Scientist: The target is a DUF488 domain-containing protein from Brevundimonas.

Target sequence: MKLFTIGYEGATQAQVIDRLKTAGVELVADVRAVASSRIAGFSKTILGESLKAEGLDYLQLRALGTPKAGRDAARKGDVATMHAVFSAHMHEPDAEAAFQQLRHVAGERRVALLCFEADACGCHRSILAGRLAREDGAEVVNL

Starting minibinder sequence: NEEEAYDEMDDEHLEEQDQLEDEYPNYLEELERYERVKERARGLPPRERMRVVRRAFRRGVRAARRQ

A model of the two together, with the target as the first chain:
Amino acid sequence: MKLFTIGYEGATQAQVIDRLKTAGVELVADVRAVASSRIAGFSKTILGESLKAEGLDYLQLRALGTPKAGRDAARKGDVATMHAVFSAHMHEPDAEAAFQQLRHVAGERRVALLCFEADACGCHRSILAGRLAREDGAEVVNL
Amino acid sequence: NEEEAYDEMDDEHLEEQDQLEDEYPNYLEELERYERVKERARGLPPRERMRVVRRAFRRGVRAARRQ
Repeated sequence: MKLFTIGYEGATQAQVIDRLKTAGVELVADVRAVASSRIAGFSKTILGESLKAEGLDYLQLRALGTPKAGRDAARKGDVATMHAVFSAHMHEPDAEAAFQQLRHVAGERRVALLCFEADACGCHRSILAGRLAREDGAEVVNL
Repeated sequence: NEEEAYDEMDDEHLEEQDQLEDEYPNYLEELERYERVKERARGLPPRERMRVVRRAFRRGVRAARRQ
């Protein structure tokens, strides 16, 4: 399977949607712990409506977001602490259920993981994509 | 992009917005007004943009809670 990732840093909603459509993405999995933004077009309700208008599906997987302690660590540049916090979080029942839902939809449809950072390195979406690559043979494409 | 990292800075208002969108799915008109403010503020310096966008958010929250 192919798995896509995309960040909206430095992009408008129109640019993000264009990249998704060009790649043939069918469903956007929003993996933000906080699915709102001060950047126009990226709070979840507006993003979801815009995606539907363009023929893409939207799925909020909030439980696959990094807990606040990990987000605080990442803001300080402490990637090791962010990884440890996110890895521990992934043992929680709601995170495990959300990951199995992600695995299921990614096996049937072309899915893109969405969060903020333009560079997937150091972002938790790269950890999720890496797990799908190891466990399910996913080919990861960072858009 | 330091400007957009500042816009995306995790704080109480972003968390409140996320929860508001869960509780009031029919609140689209207020969200659309808020989105227009964000778009108009795009060209402002980050501090001023934060101030303008936060003010618009607080107005929308009060309107939603009175419904």

Every structure and outcome here is computed, and none is measured.

The first variant carries L14W and D18E in the binder's first helix. L14 rests against target S36, S37 and R38, while D18 forms salt bridges with target K44 and R62 and a hydrogen bond to the backbone of A35. What is the expected outcome relative to the start?

Colleague: Binding is likely impaired, so the start remains the incumbent, our best design so far. The variant has no reliable placement on the target. Both swaps add bulk, so crowding is a possible cause.

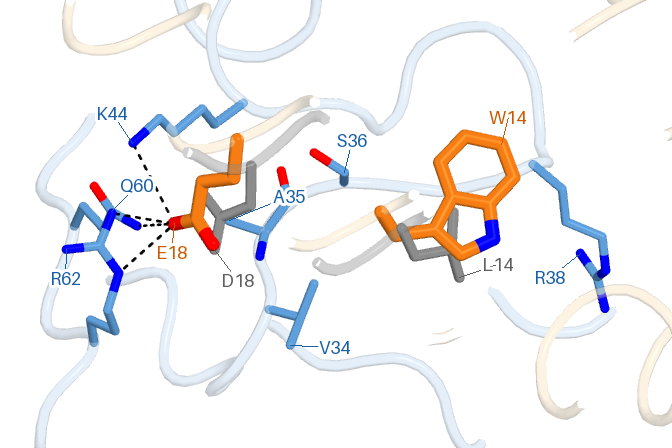
L14W and D18E near target S36, R38, K44 and R62, with old side chains gray, new ones orange and target residues blue. Each close-up shows one of several predicted models, with close polar atoms joined by dashes; the text goes by what most predictions agree on, which may be fewer bonds.

Scientist: D18S shortens that same aspartate, and M50R replaces a third-helix methionine lying against target R38. How would you characterise the effect?

Colleague: Unfavourable: predicted binding suffers, and neither swap is kept. No clear pose emerges. Serine gives up the negative charge and the new arginine may repel target R38, so either could be responsible.

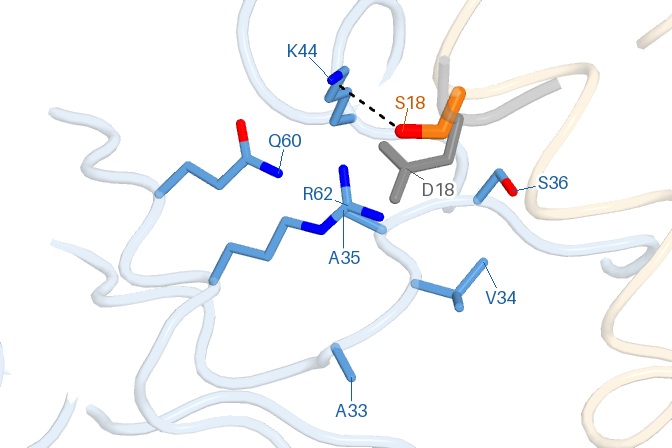
D18S beside target V34, A35, K44 and R62.

Scientist: L14F puts a ring where leucine meets target S36 to R38, and D18E lengthens the acid facing target K44 and R62. Does this variant bind more tightly?

Colleague: No, modelled binding is weaker, and the incumbent stays. The pose is uncertain. This variant shares both D18E and an aromatic position 14 with the first, so their effects remain entangled.

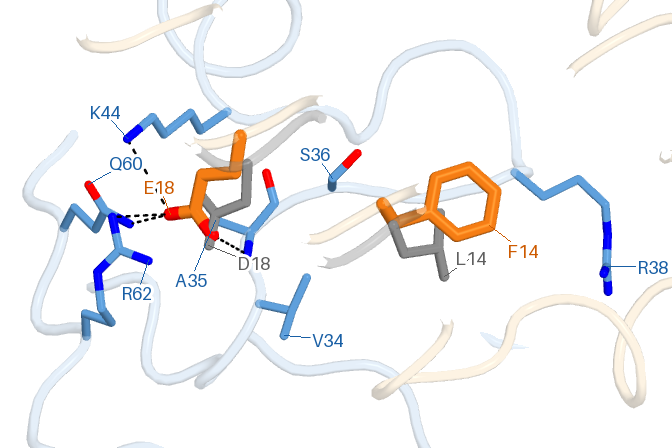
L14F and D18E with target S36, R38, K44 and R62.

Scientist: Binder M9 makes a backbone hydrogen bond to target R38, as binder L14 does to target S36. Following M9F and L14K, how does the design compare?

Colleague: It is predicted to bind far worse and is dropped. There are no dependable contacts to inspect, but a lysine beside target R38 could bring positive charges together where leucine offered a nonpolar surface.

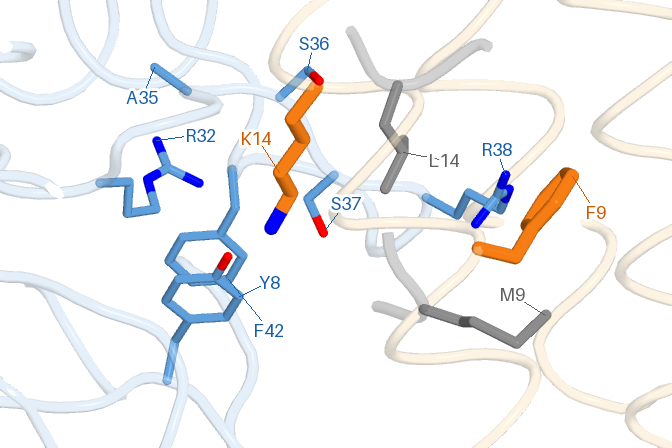
M9F and L14K laid onto the earlier pose, near target S36, S37 and R38.

Scientist: Binder D10 pairs with target K68 but sits near the like-charged D72. Binder E15 touches target V34 and pairs with R71. Do D10E and E15V lose or gain affinity?

Colleague: Neither, by prediction, so the incumbent stands. Binder E10 now forms a salt bridge with target R38, and V15 keeps the contact with target V34. The pose shifts, bringing binder L28 onto target I46 while some other contacts disappear. Gains and losses may cancel, and the bridges to target K68 and R71 look replaceable.

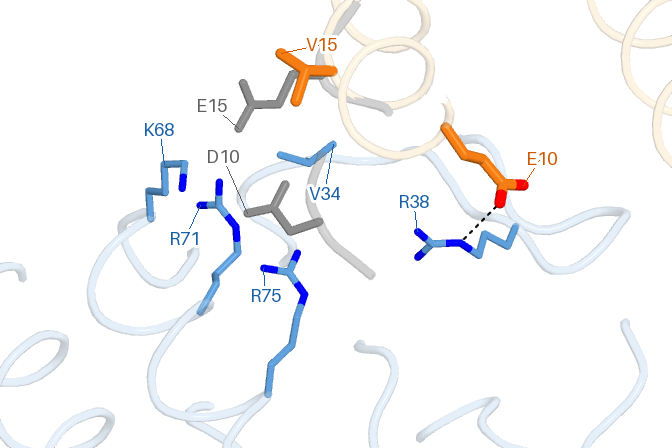
D10E and E15V with target V34, R38, K68 and R71.

Scientist: L14Q makes the side chain on target S36 to R38 polar. K38M replaces the binder's second-helix lysine, which hydrogen-bonds to target S43 and the backbone of S37. Does the pair weaken or strengthen binding?

Colleague: It weakens computed binding and is set aside. No convincing pose is found. The cost could come from losing leucine's packing, lysine's hydrogen bonds, or both.

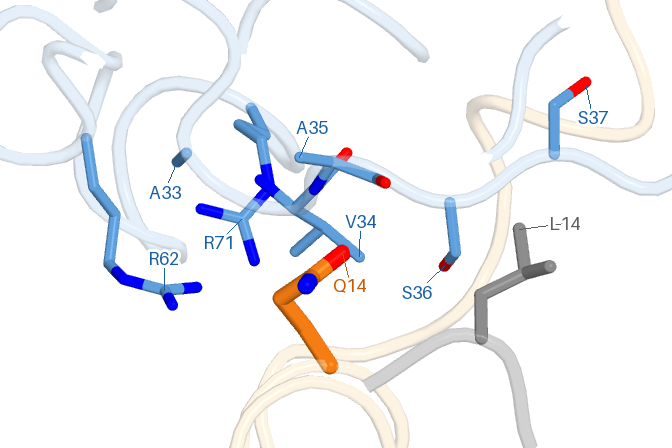
L14Q overlaid on the earlier pose, near target A35, S36 and S37.

Scientist: D10I removes the acid near target K68 and D72, and D18Q removes the one bridging target K44 and R62. What outcome is expected?

Colleague: Binding is likely improved, and this variant becomes the incumbent. Binder I10 lies against target R38, while Q18 touches target V34 and makes a backbone hydrogen bond to S36. As the pose shifts, binder D7 gains a salt bridge to target R38 and binder E21 a hydrogen bond to target S36, though binder L14 and E15 lose some contacts. The new seating may outweigh the lost bridges, but neither swap can be credited alone.

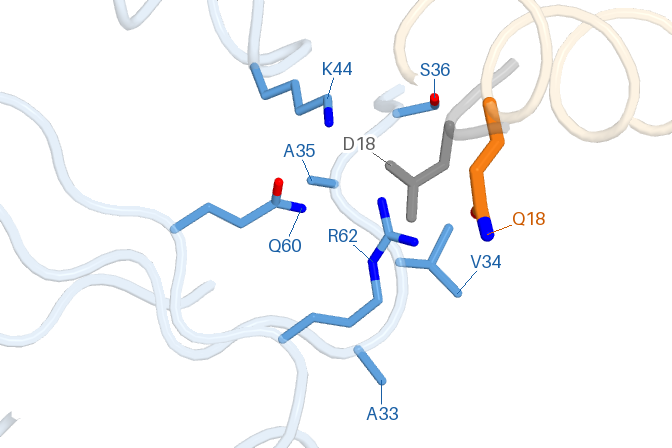
D18Q among target V34, S36, K44 and R62.

Scientist: In that design, binder Q19 has no lasting target contact, and binder K38 only grazes target R38. What is the effect of Q19E with K38R?

Colleague: Unfavourable in the prediction, so neither carries forward. Binder E19 pairs with target R62, and the new arginine hydrogen-bonds to the backbone of target S37. However, binder D22 loses its bridge to target R62, and binder E21 its bond to the backbone of target K44. The added acid may simply take a neighbour's partner.

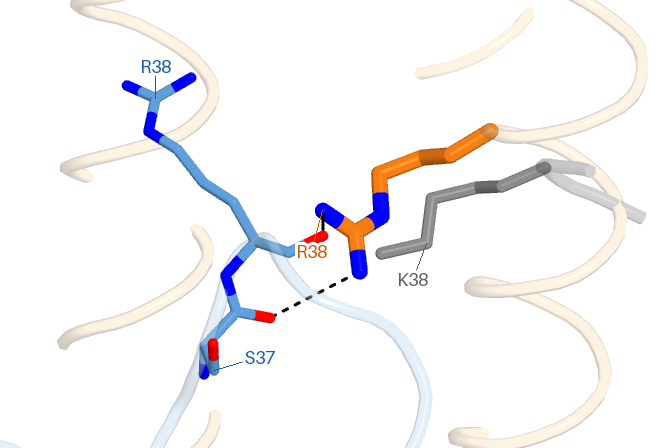
Binder swap K38R beside target S37 and R38.

Scientist: L28A trims a second-helix leucine that sits against target T45, I46 and E49. A63R changes a third-helix residue with no regular target contact. Is binding tighter?

Colleague: No, it is predicted to be far weaker, and the incumbent holds. Without a trustworthy pose, lost packing at position 28 cannot be separated from an indirect effect of the arginine.

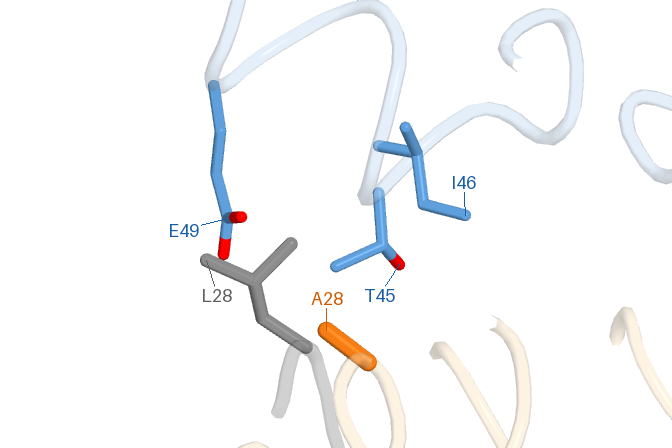
L28A facing target T45, I46 and E49.

Scientist: Binder D7 and D11 both form salt bridges with target R38. How does the design compare after D7Y and D11Q?

Colleague: Its modelled binding is much worse, and both aspartates stay. The binder finds no definite position, plausibly because the swaps remove the negative charges holding that arginine.

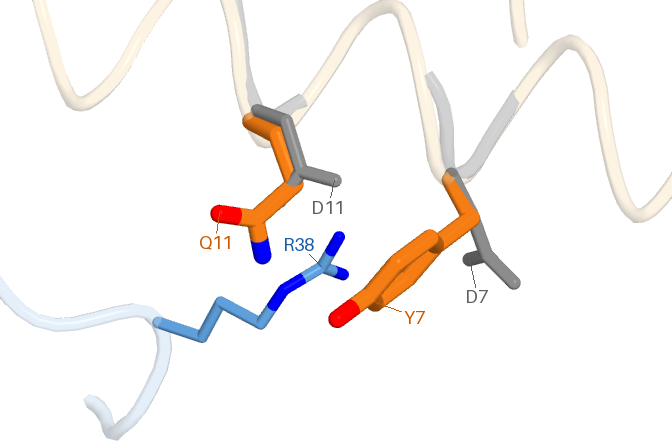
D7Y and D11Q placed on the earlier pose beside target R38.

Scientist: D11E lengthens an acid paired with target R38, and E32D shortens a second-helix acid touching target I46. Is affinity lost or gained?

Colleague: A great deal of predicted affinity is lost, so the variant is discarded. Its contacts are unresolved. Since both swaps preserve charge, side-chain reach may matter, or aspartate may suit the second helix less well.

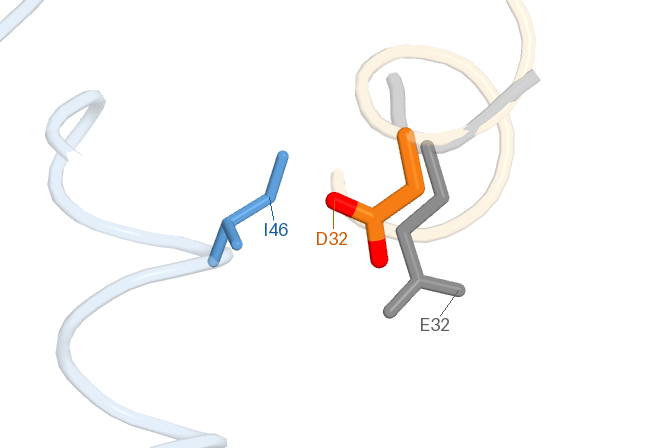
E32D superimposed on the earlier pose next to target I46.

Scientist: D11A removes that partner of target R38, while D22E extends the first-helix acid bridging target K44 and R62. Do they weaken or strengthen binding?

Colleague: They weaken it sharply in the prediction, and the incumbent remains. No firm pose results. Alanine cannot form a salt bridge, which is a plausible cause, although the longer acid could also fit poorly.

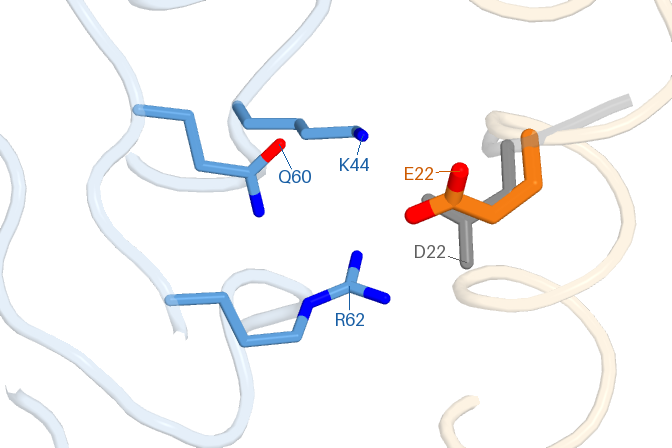
D22E laid onto the earlier pose with target K44, Q60 and R62.

Scientist: Binder Q17 touches target S36 and hydrogen-bonds to S43, and binder D22 pairs with target K44 and R62. What is expected of Q17Y with D22W?

Colleague: Binding is likely severely impaired, and neither swap is retained. The placement is unreliable, but large rings might crowd these target loops, and tryptophan cannot replace the salt bridges.

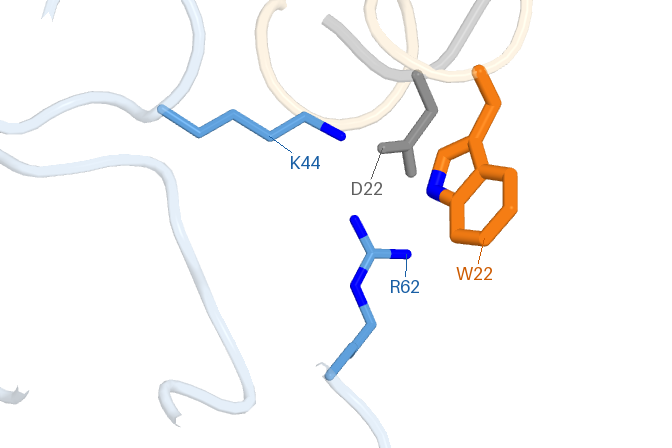
D22W overlaid on the earlier pose beside target K44 and R62.

Scientist: D11N neutralises an acid at target R38, and L28I changes the branching of the side chain on target T45, I46 and E49. How would you describe the effect?

Colleague: Strongly unfavourable for computed binding, leaving the incumbent in place. There is no credible pose. Asparagine is about aspartate's size, which hints that charge matters at position 11, though the isoleucine may contribute.

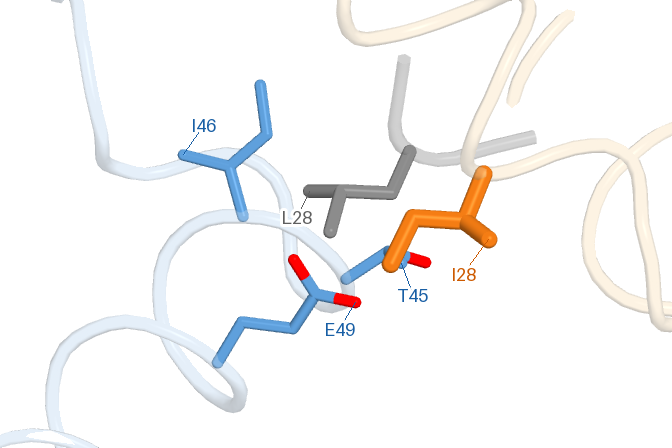
L28I next to target T45, I46 and E49.

Scientist: I10D restores the original aspartate where isoleucine meets target R38, and L31V shortens a second-helix leucine on target I46. Does this variant bind more tightly?

Colleague: No, it is expected to bind much more weakly, so I10 and L31 stay. The arrangement is uncertain, but the pair could reduce nonpolar packing on both helices at once.

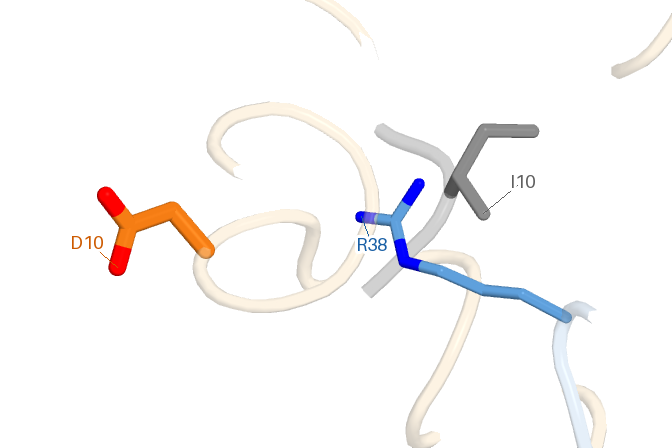
I10D placed on the earlier pose near target R38.

Scientist: Binder D7 pairs with target R38. Binder E21 hydrogen-bonds to target S36 and T45 and to the backbone of K44 and T45. Following D7E and E21R, how does binding compare?

Colleague: It is far worse in the prediction, and the variant is dropped. No dependable pose appears. Arginine reverses the charge and cannot accept hydrogen bonds as glutamate does, so E21R is a reasonable suspect, although D7E is not cleared.

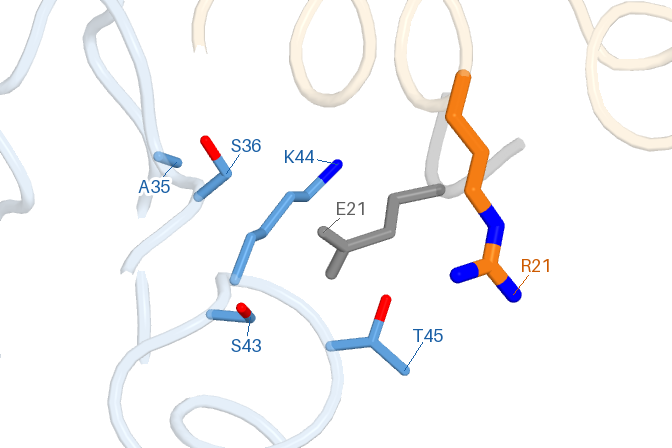
E21R among target S36, S43, K44 and T45.

Scientist: Y27I changes a binder loop residue with no persistent target contact, and L28A shrinks its neighbour on target T45, I46 and E49. Does the variant lose or gain affinity?

Colleague: It gains a great deal of predicted affinity and becomes the incumbent. Binder A28 still touches the same target residues, while I27 only brushes target T45. These contacts do not explain so large a gain; perhaps the pair lets the loop and second helix settle better. L28A fares very badly alongside A63R, so its value appears to depend on its partner.

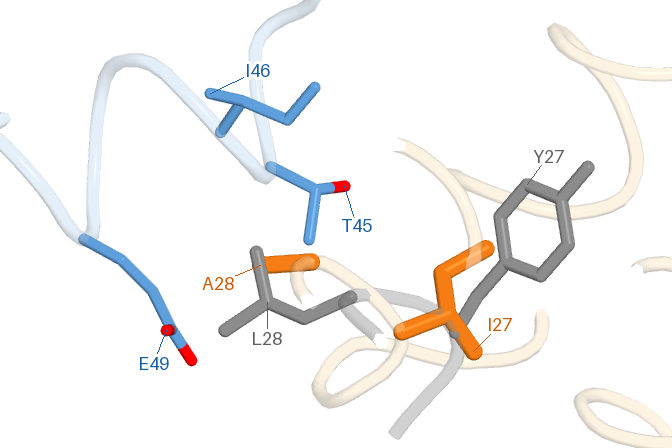
Y27I and L28A with target T45, I46 and E49.

Scientist: On this incumbent, D11E lengthens the acid bridging target R38, and L14Q replaces the leucine lying along target S36 to R38. Is binding weakened or strengthened?

Colleague: Greatly weakened, as modelled, so neither is adopted. The pose is unresolved. Each swap also appears in an earlier losing pair, suggesting that this target loop prefers a short acid and a nonpolar neighbour.

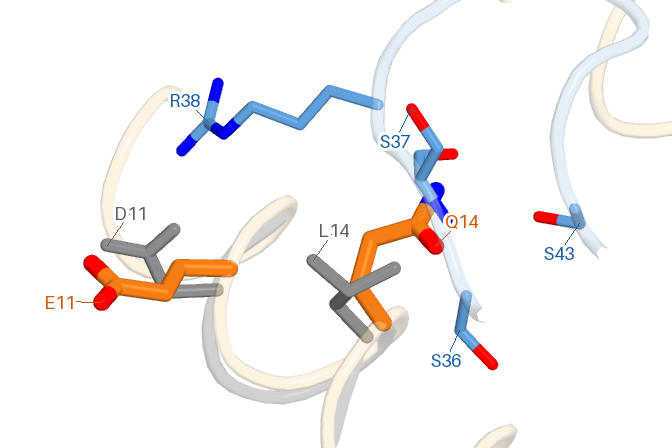
D11E and L14Q superimposed on the earlier pose near target S36, S37, R38 and S43.

Scientist: Binder E32 rests on target I46, and binder K38 makes only glancing contact with target R38. What is the expected outcome of E32R with K38R?

Colleague: Binding is likely comparable, and the incumbent is kept. Binder R32 still touches target I46 and adds a salt bridge to E49, while binder R38 hydrogen-bonds to the backbone of target R38. Among changes elsewhere, binder E21 loses its bond to target S36. The new polar contacts may do little more than repay the cost of shedding water.

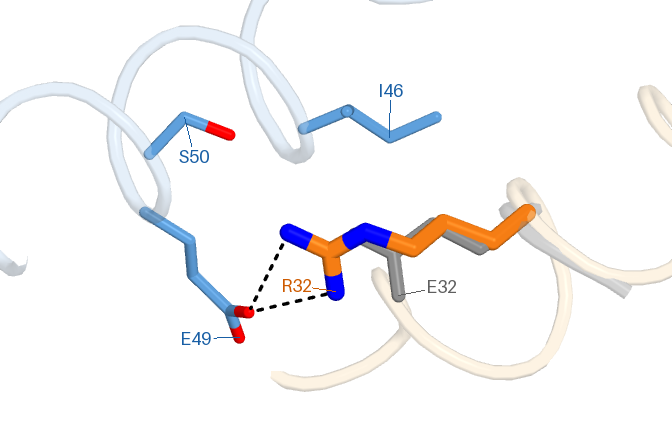
E32R beside target I46, E49 and S50.

Scientist: Which design is best overall?

Colleague: The one carrying D10I, D18Q, Y27I and L28A. It has a confidently modelled interface and is predicted to bind far better than the start.

Final sequence: NEEEAYDEMIDEHLEEQQQLEDEYPNIAEELERYERVKERARGLPPRERMRVVRRAFRRGVRAARRQ

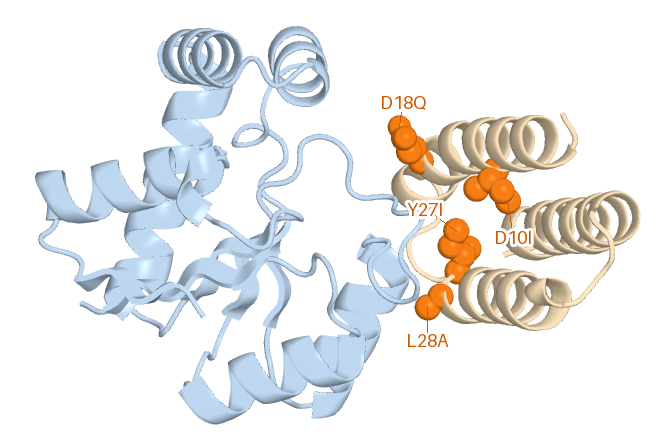
The whole final complex, with the target pale blue, the binder pale orange and side chains that differ from the start as orange spheres.

Scientist: What does this target want from a binder?

Colleague: The predictions favour a first helix that surrounds target R38 with short acids at binder positions 7 and 11 and aliphatic side chains at 10 and 14. Further along, they favour glutamine at 17 for target S36 and S43, and at 18 for target V34. Binder E21 supplies hydrogen-bond acceptors for target S36, K44 and T45, and binder D22 supplies the charge for target K44 and R62.

On the second helix, binder A28, L31, E32 and E35 gather around target I46, with the small alanine favoured in company with I27. Positions 15, 32 and 38 show some tolerance, depending on the replacement and its partner.

The predictions argue against lengthening or neutralising binder D11, making L14 aromatic or polar, reversing the charge of E21, or putting large rings at 17 and 22. Because every variant changes two positions, these preferences are inferences, best supported at 11 and 14, where losses recur with different partners. An extra salt bridge is no guarantee of improvement: the predictions seem to favour charges with the proper reach, backed by close nonpolar packing.